# Side-chain edits in a minibinder against a DUF4265 domain-containing protein

The target is a DUF4265 domain-containing protein, and the sequence used here may represent a single domain of it.

Target sequence: MATANGQQTSGTSRTTFEVAFDLSPEAPDWPPVAVERLWGERTAVDSELRLLNVPFFARGVAYGDLVHVRPDHDRRELVFERLNGESGHSTVRITLLDGRARRDVQDRLRAAGCSWETAAQFAALLAVDVPADGDYRALRDWLTARSGEGAIEFQESAISARHLEQVPNFPA

The site on the target combines strand residues (R93, T95 and E153 to Q155) with nearby loops. One loop carries the acidic E26 and D29 beside the aromatic W30, while others present the hydrophobic L97, F122 and A124.

The binder is a 72-residue minibinder with this starting sequence: MRLRFRVRLRRERDERGPLLYARRIPSDFNEDDLYLVLSFILYQVERRAGRPAELDLFEDEDGRYEVEVYEV

Co-folded model of the target and the binder:
Amino acid sequence: MATANGQQTSGTSRTTFEVAFDLSPEAPDWPPVAVERLWGERTAVDSELRLLNVPFFARGVAYGDLVHVRPDHDRRELVFERLNGESGHSTVRITLLDGRARRDVQDRLRAAGCSWETAAQFAALLAVDVPADGDYRALRDWLTARSGEGAIEFQESAISARHLEQVPNFPA
Amino acid sequence: MRLRFRVRLRRERDERGPLLYARRIPSDFNEDDLYLVLSFILYQVERRAGRPAELDLFEDEDGRYEVEVYEV
């Protein structure tokens, strides 16, 4: 998914690469794509990249996470294999059930210090990065209220240990 | 992407399990956005419940969509 690469690192260093995340069907219609590609920056550790994008669909990873990758010769790309380390960021997916809620949601995300990405082919979907030092409890409470009002639904795609400690009884 | 949810008459006798989720949403989605939103809802409800589920879509008298998700 090239839509996740709205962020571009300098081309002069050759320290950035795309990583393919093969997505398992969780339901017949979800996720809506089979592979998501994110940008990653090389670290000092062999076969390791630091993620530079907010995932739309890949689960269990967030912006800034350290991931182990393997070259796939047949596909001529790097493929995600496992998480090496959490950045402390979290990933939340939001779908707008009512388009009139978009401005309020985006304003709240901005106030919370979050960034997000959108894609034309998934107009109702926001891929949200929650910064490591963010108040996740307050954000989750706000999102829960908006979900109860029928304005949105949201999924906690990857919640860091740091953010998980802020919310009691977090479901897996 | 093809819609796989049916628009059904309200009050159909139904052998479905317990209701897990219900919402009313505007009917002004285009087909692709509606499909994405419904797929998102169904997956989220199944994940929260830990059980398989089915989604029903009804259009009410005001032209809004009523979304209901039942345990299978």

Its first helix supplies most of the initial interface, with support from its first strand. All structures and binding outcomes described here are computed predictions, and none comes from an experiment. Each candidate is made by editing the working design, meaning the best binder so far, and is compared with it.

## Candidate 1

With F29L, F40I, I41V and R47H, the binder is predicted to bind much more weakly. In the working design, binder F40 nestles among target residues including W30, R93, T95 and L125, while binder F29 and I41 rest against target L97. Smaller side chains may leave these surfaces poorly covered, but the candidate cannot be placed reliably, so its contacts are unknown.

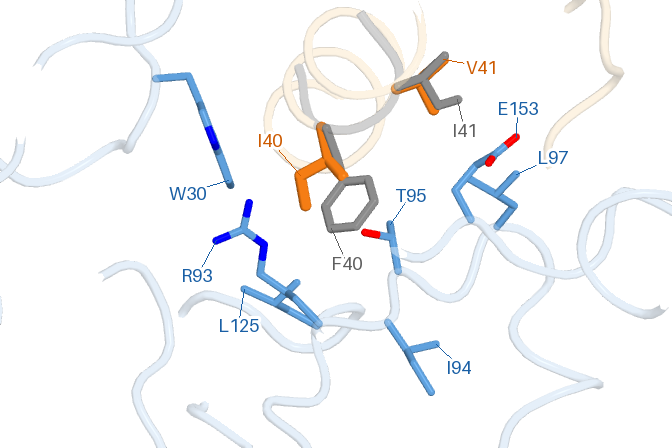
F40I and I41V are shown near target W30, R93, T95 and L97, with old side chains in gray, new ones in orange and target residues in blue. Throughout, dashed lines are the polar contacts of just the one model drawn; the text counts only contacts that most of the models share.

## Candidate 2

The edits F5L, I41V and R48K are predicted to diminish binding. Valine shortens the side chain that meets target L97, and lysine keeps the charge but alters the reach of the one paired with target E153. Binder F5 has no stable contact to lose. No dependable complex emerges to separate these effects, and the starting sequence remains the working design.

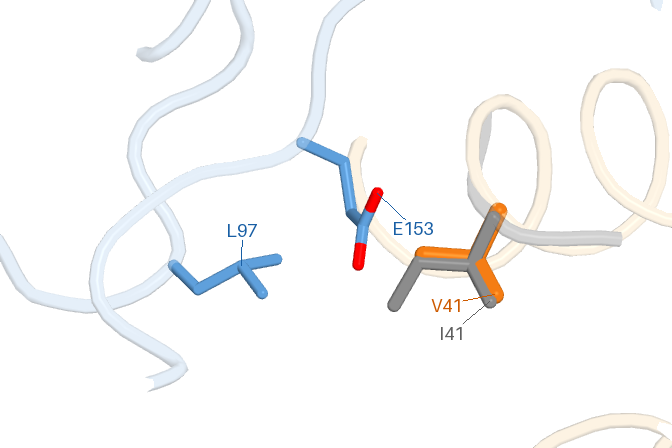
I41V is shown with target L97 and E153.

## Candidate 3

Predicted affinity increases greatly with M1E, V37I and Q44L. Binder V37 only grazes the target, whereas the larger I37 packs against target A124. Binder L44 gives up glutamine's hydrogen bond to the backbone of target F154 and lies against target E153 and Q155. Elsewhere, binder F29, L36 and Y43 gain contact with target D98, P32 and A27, respectively, while binder F40 loses target I94, L125 and E153.

Better nonpolar packing along the helix is a plausible cause, especially as binder E1 sits near the like charge of target D29, but no edit is tested alone. All three are carried forward.

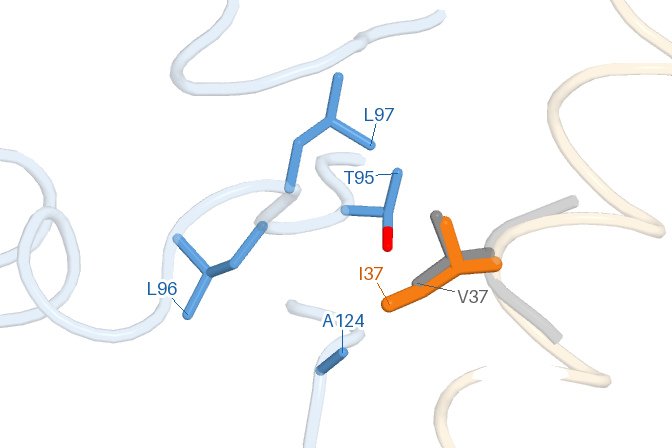
V37I is shown with target T95, L96, L97 and A124.

## Candidate 4

Combining P26Y, I37V and F40Y is predicted to diminish binding sharply. Valine removes the added bulk beside target A124, and tyrosine replaces a compact proline that rests on target D98. At binder position 40, the new hydroxyl may be costly to bury without a hydrogen-bond partner. These remain inferences, since the candidate's placement is uncertain.

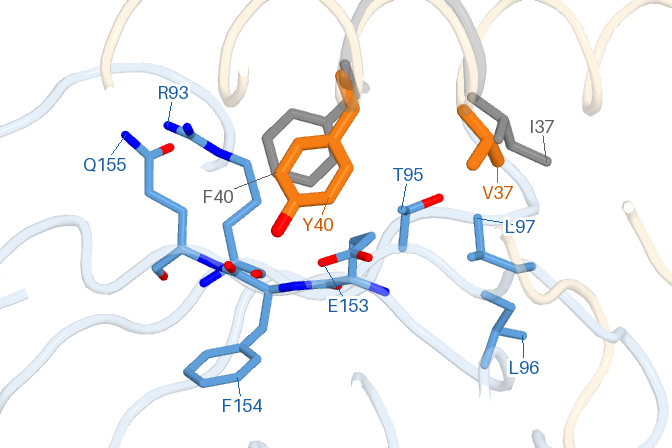
F40Y and I37V are overlaid on the earlier design's pose, near target R93, T95, L97 and Q155.

## Candidate 5

The candidate carrying R23I, I25L, F40Y and Y43W is predicted to bind far more weakly. In the working design, binder R23 hydrogen-bonds to the backbone of target S147, binder Y43 to target Q155, and binder I25 touches target L97. Isoleucine cannot supply the first bond, and the larger aromatics may crowd each other around target W30. No trustworthy arrangement is available to check this.

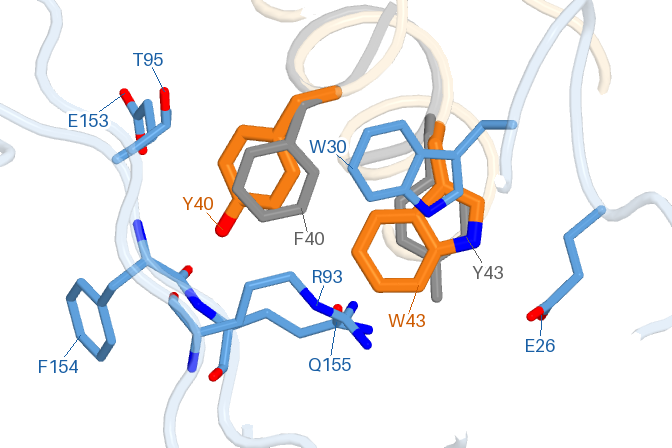
Y43W and F40Y are overlaid on the earlier design's pose, near target E26, W30, R93 and Q155.

## Candidate 6

After R23Y, I37R, I41V and L44A, predicted affinity decreases steeply. Arginine puts a long, charged side chain where binder I37 meets target A124, and alanine removes most of the surface that binder L44 offers target E153 and Q155. The bond from binder R23 to target S147 is also at risk. Any of these could contribute, and the new contacts are unresolved.

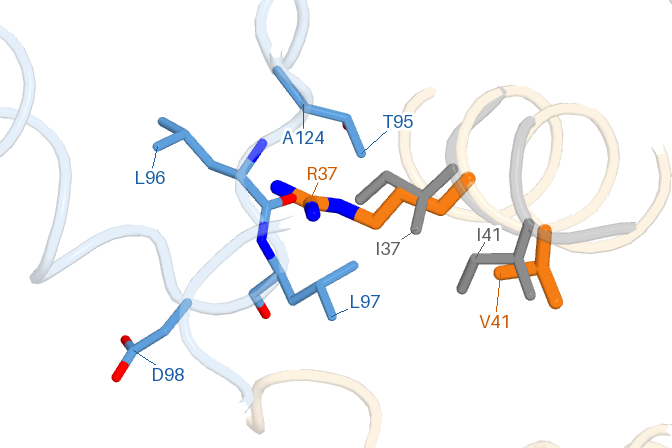
I37R and I41V are overlaid on the earlier design's pose, near target T95, L97 and A124.

## Candidate 7

Together, S27A, L36D and R47K are predicted to diminish binding greatly. Binder L36 sits among target W30, P32, F122 and L125, a nonpolar setting that probably suits a carboxylate poorly. Lysine may also alter the salt bridge between binder R47 and target E26, whereas binder S27 has no lasting contact. The candidate has no well-defined position on the target.

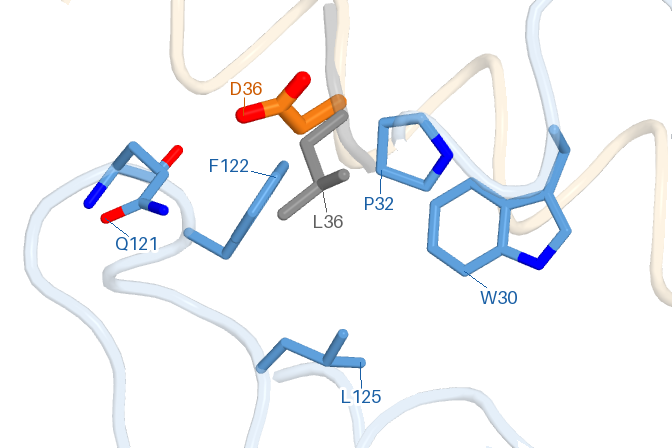
L36D is shown with target W30, P32, F122 and L125.

## Candidate 8

L36V, I37E and Y43M yield a candidate predicted to bind much more weakly. Methionine lacks the ring that binder Y43 lays against target E26, A27 and W30, as well as its hydroxyl. Valine has less reach toward target F122, and glutamate brings charge beside target A124. Poorer packing is a reasonable explanation, although the modelled complex is too uncertain to show it.

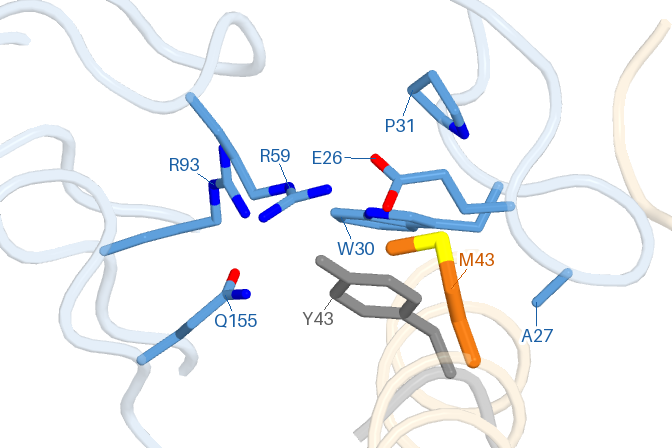
Y43M is overlaid on the earlier design's pose, near target E26, A27, W30 and Q155.

## Candidate 9

Predicted affinity decreases greatly with L3P, S39I, F40M and E46D. Of the binder residues replaced, only F40 is closely engaged, against target W30, R93, T95 and Q155. Flexible methionine may fill that space less well than a flat ring, and branched isoleucine may fit awkwardly beside target D29. Without a reliable placement, neither idea can be confirmed.

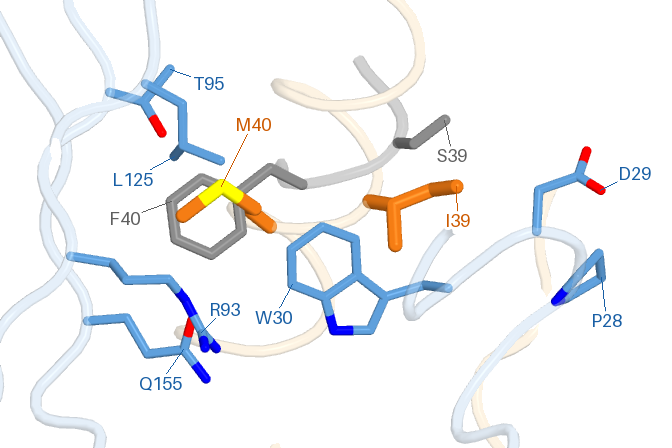
F40M and S39I are shown with target D29, W30, R93, T95 and Q155.

## Candidate 10

With R2K, L36H and R47L, the binder is predicted to bind far more weakly. Leucine at binder position 47 cannot keep the salt bridge to target E26, and histidine brings a polar ring toward target W30 and F122. Binder R2 only brushes target D29. The candidate's geometry is unresolved, and this comparison cannot assign the loss to one edit.

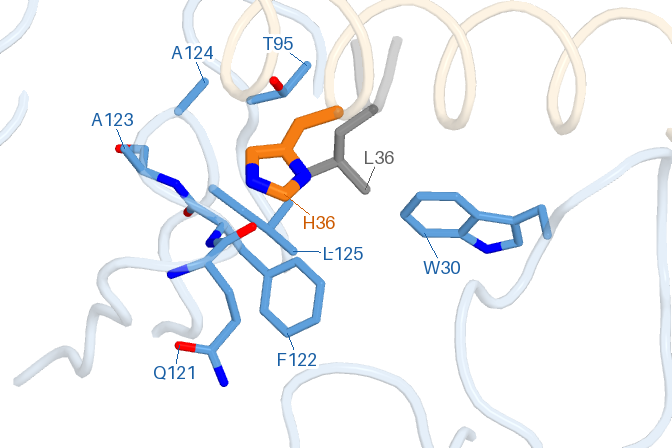
L36H is overlaid on the earlier design's pose, near target W30, Q121, F122 and L125.

## Candidate 11

The set Y21F, I25L, L42A and Y43F is predicted to diminish binding severely. The phenylalanines lack the hydroxyls with which binder Y21 and Y43 bond to target E153 and Q155, respectively. Alanine shortens the side chain facing target P28, and leucine reshapes the one facing target L97. Several modest losses may add up, though no clear binding mode is found.

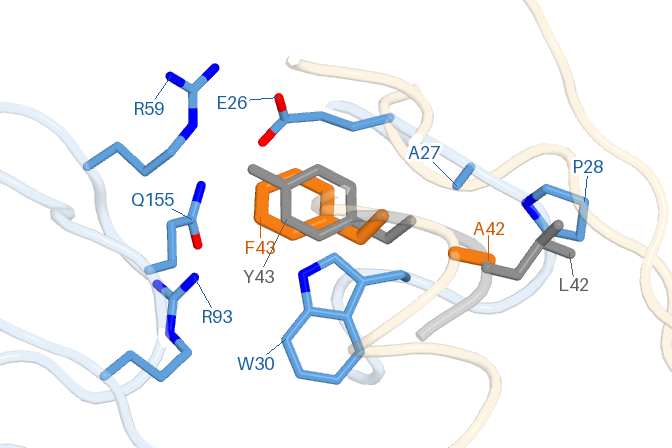
Y43F and L42A are overlaid on the earlier design's pose, near target E26, P28, W30 and Q155.

## Candidate 12

When P26H, Y35R, L36Q and I37E are introduced, predicted affinity decreases sharply. The binder adopts a different pose, in which its positions 26, 35 and 36 lose their hold on target D98, D29 and the patch around F122, respectively. Binder E37 merely skims target R14. The more polar helix face probably no longer complements the original site.

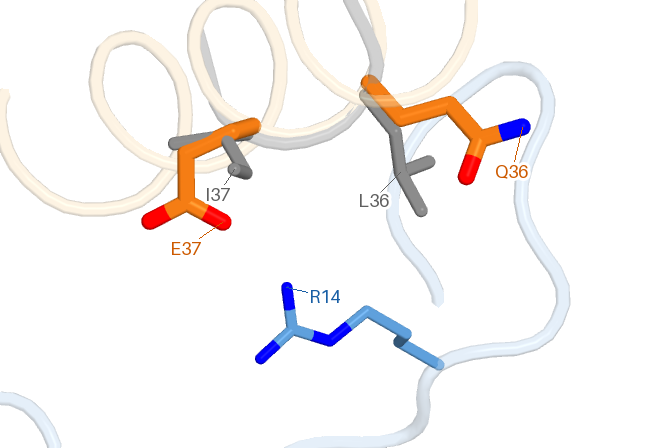
L36Q and I37E are shown with target R14, with the old binder overlaid on the new pose.

## Candidate 13

The edits R2K, S39A and E61G are predicted to boost binding. Binder S39 makes only glancing contact with target P28, D29 and W30, whereas A39 settles against target D29. Alanine favors helices and has no hydroxyl to desolvate, which may suit this close approach. Binder K2 still only brushes target D29, and binder position 61 makes no stable contact before or after, but neither edit can be excluded as a cause. All three enter the working design.

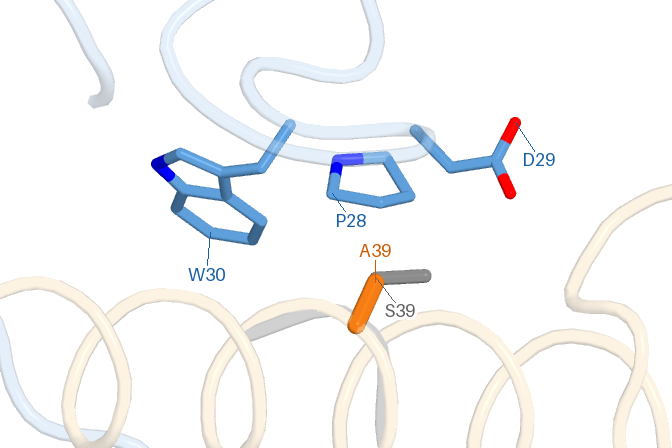
S39A is shown with target P28, D29 and W30.

## Candidate 14

The candidate with L3V, F40L and Y43F is predicted to bind much more weakly. Binder L40 keeps target W30 and T95 and gains E153, but loses R93 and Q155. Binder F43 still packs against the target loop, yet no longer engages target Q155, and binder V3 stays peripheral.

The pose also shifts, breaking the hydrogen bonds from binder Y21 and R23 to target E153 and S147. New contacts, including one from binder R23 to the backbone of target G150, apparently do not compensate.

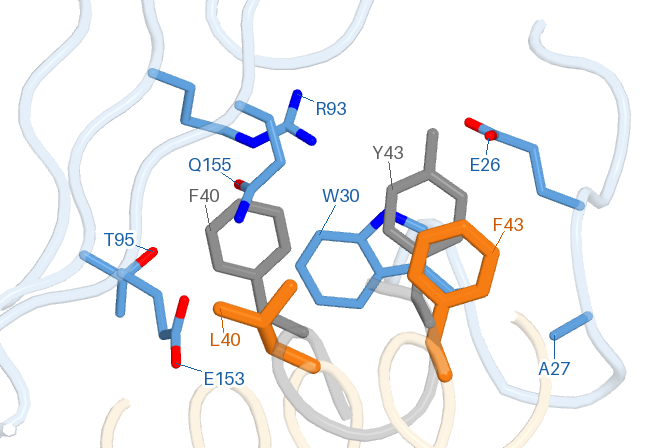
Y43F and F40L are shown with target W30, R93, T95, E153 and Q155.

## Candidate 15

Predicted affinity decreases with I25V, A39L and R47L. Binder V25 loosens its contact with target L97, and binder L47 forfeits the salt bridge to target E26. Binder L39 reaches target W30 as well as D29, and binder R6 gains a salt bridge to target D29. However, binder Y35 and L42 lose target D29 and P28, respectively, suggesting that the larger side chain at 39 gains contact at its neighbors' expense.

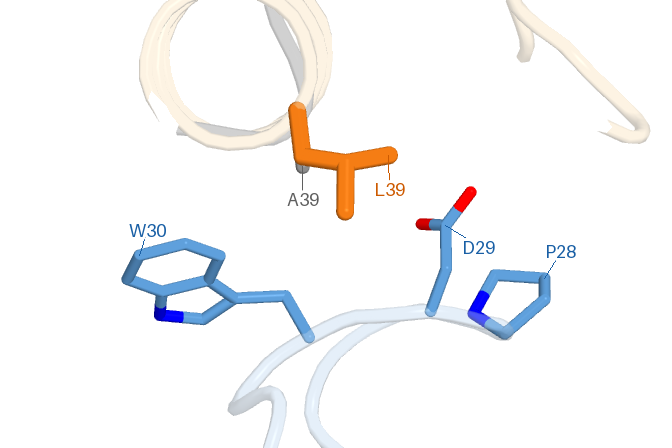
A39L is shown with target P28, D29 and W30.

## Candidate 16

R23H, F40V and L44G are predicted to diminish binding greatly. Valine and glycine strip bulk from the helix face that covers target W30, T95 and Q155, and glycine may also destabilize the helix. Histidine is unlikely to reproduce the salt bridge from binder R23 to target E153. The candidate cannot be positioned with confidence, so these explanations rest on the old contacts.

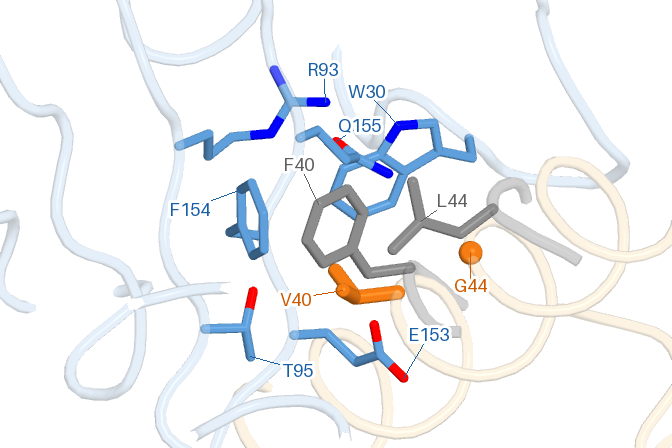
F40V and L44G are shown with target W30, T95, E153 and Q155.

## Candidate 17

With L36H, D56Q, R64Y and V72R, the binder is predicted to bind more tightly. Binder H36 stays against target F122 and trades leucine's other packing for a hydrogen bond to the backbone of target Q121. Binder Y64 hydrogen-bonds to target R100, where the like-charged R64 made no stable contact. Binder positions 56 and 72 remain unengaged.

Either new bond could contribute. L36H also appears in candidate 10, so that loss may reflect its companion edits or the surrounding sequence. All four edits are kept.

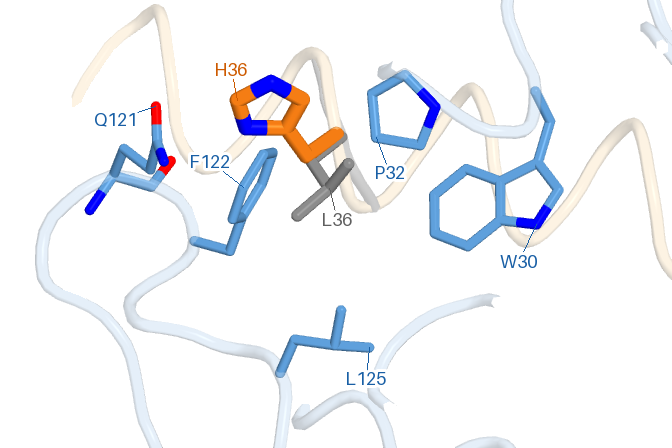
L36H is shown with target W30, P32, Q121 and F122.

## The final design

Candidate 17 is the best overall and is predicted to bind far more tightly than the starting design. It carries M1E, R2K, L36H, V37I, S39A, Q44L, D56Q, E61G, R64Y and V72R.

Final sequence: EKLRFRVRLRRERDERGPLLYARRIPSDFNEDDLYHILAFILYLVERRAGRPAELQLFEDGDGYYEVEVYER

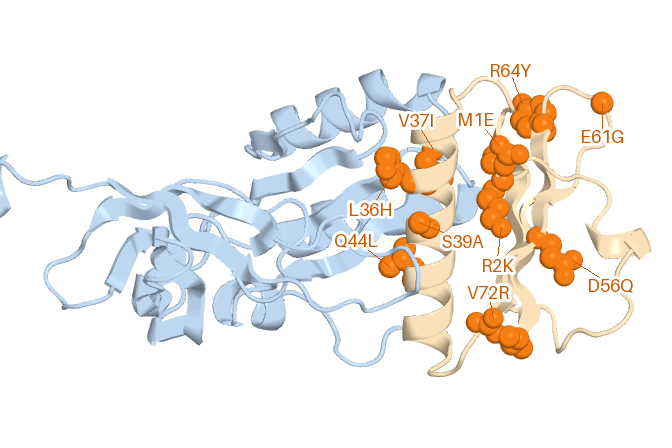
The whole final complex is shown with the target in pale blue, the binder in pale orange and side chains that differ from the start as orange spheres.

## What this target wants from a binder

Because the edits come in groups, preferences at single positions are inferences. The predictions favor a binder helix with F40 against target W30, R93, T95 and Q155, and with Y43 offering both a ring to target W30 and a hydroxyl to target Q155. Every candidate that replaces either is predicted to bind much more weakly. Around this pair, the favored binder has aliphatic I37, I41 and L44 and a small alanine at 39. Binder position 36 accommodates leucine or, in a suitable context, histidine.

At the edges, the predictions favor keeping binder I25 and F29 on target L97, binder Y21 and R23 on target E153, binder Y35 on target D29 and binder R47 on target E26. A binder tyrosine at 64 can add a bond to target R100. They disfavor combinations that put charge at binder positions 36 or 37, add bulk at 39, shrink 40, 41 or 44, or remove the polar groups that form the surrounding hydrogen bonds and salt bridges.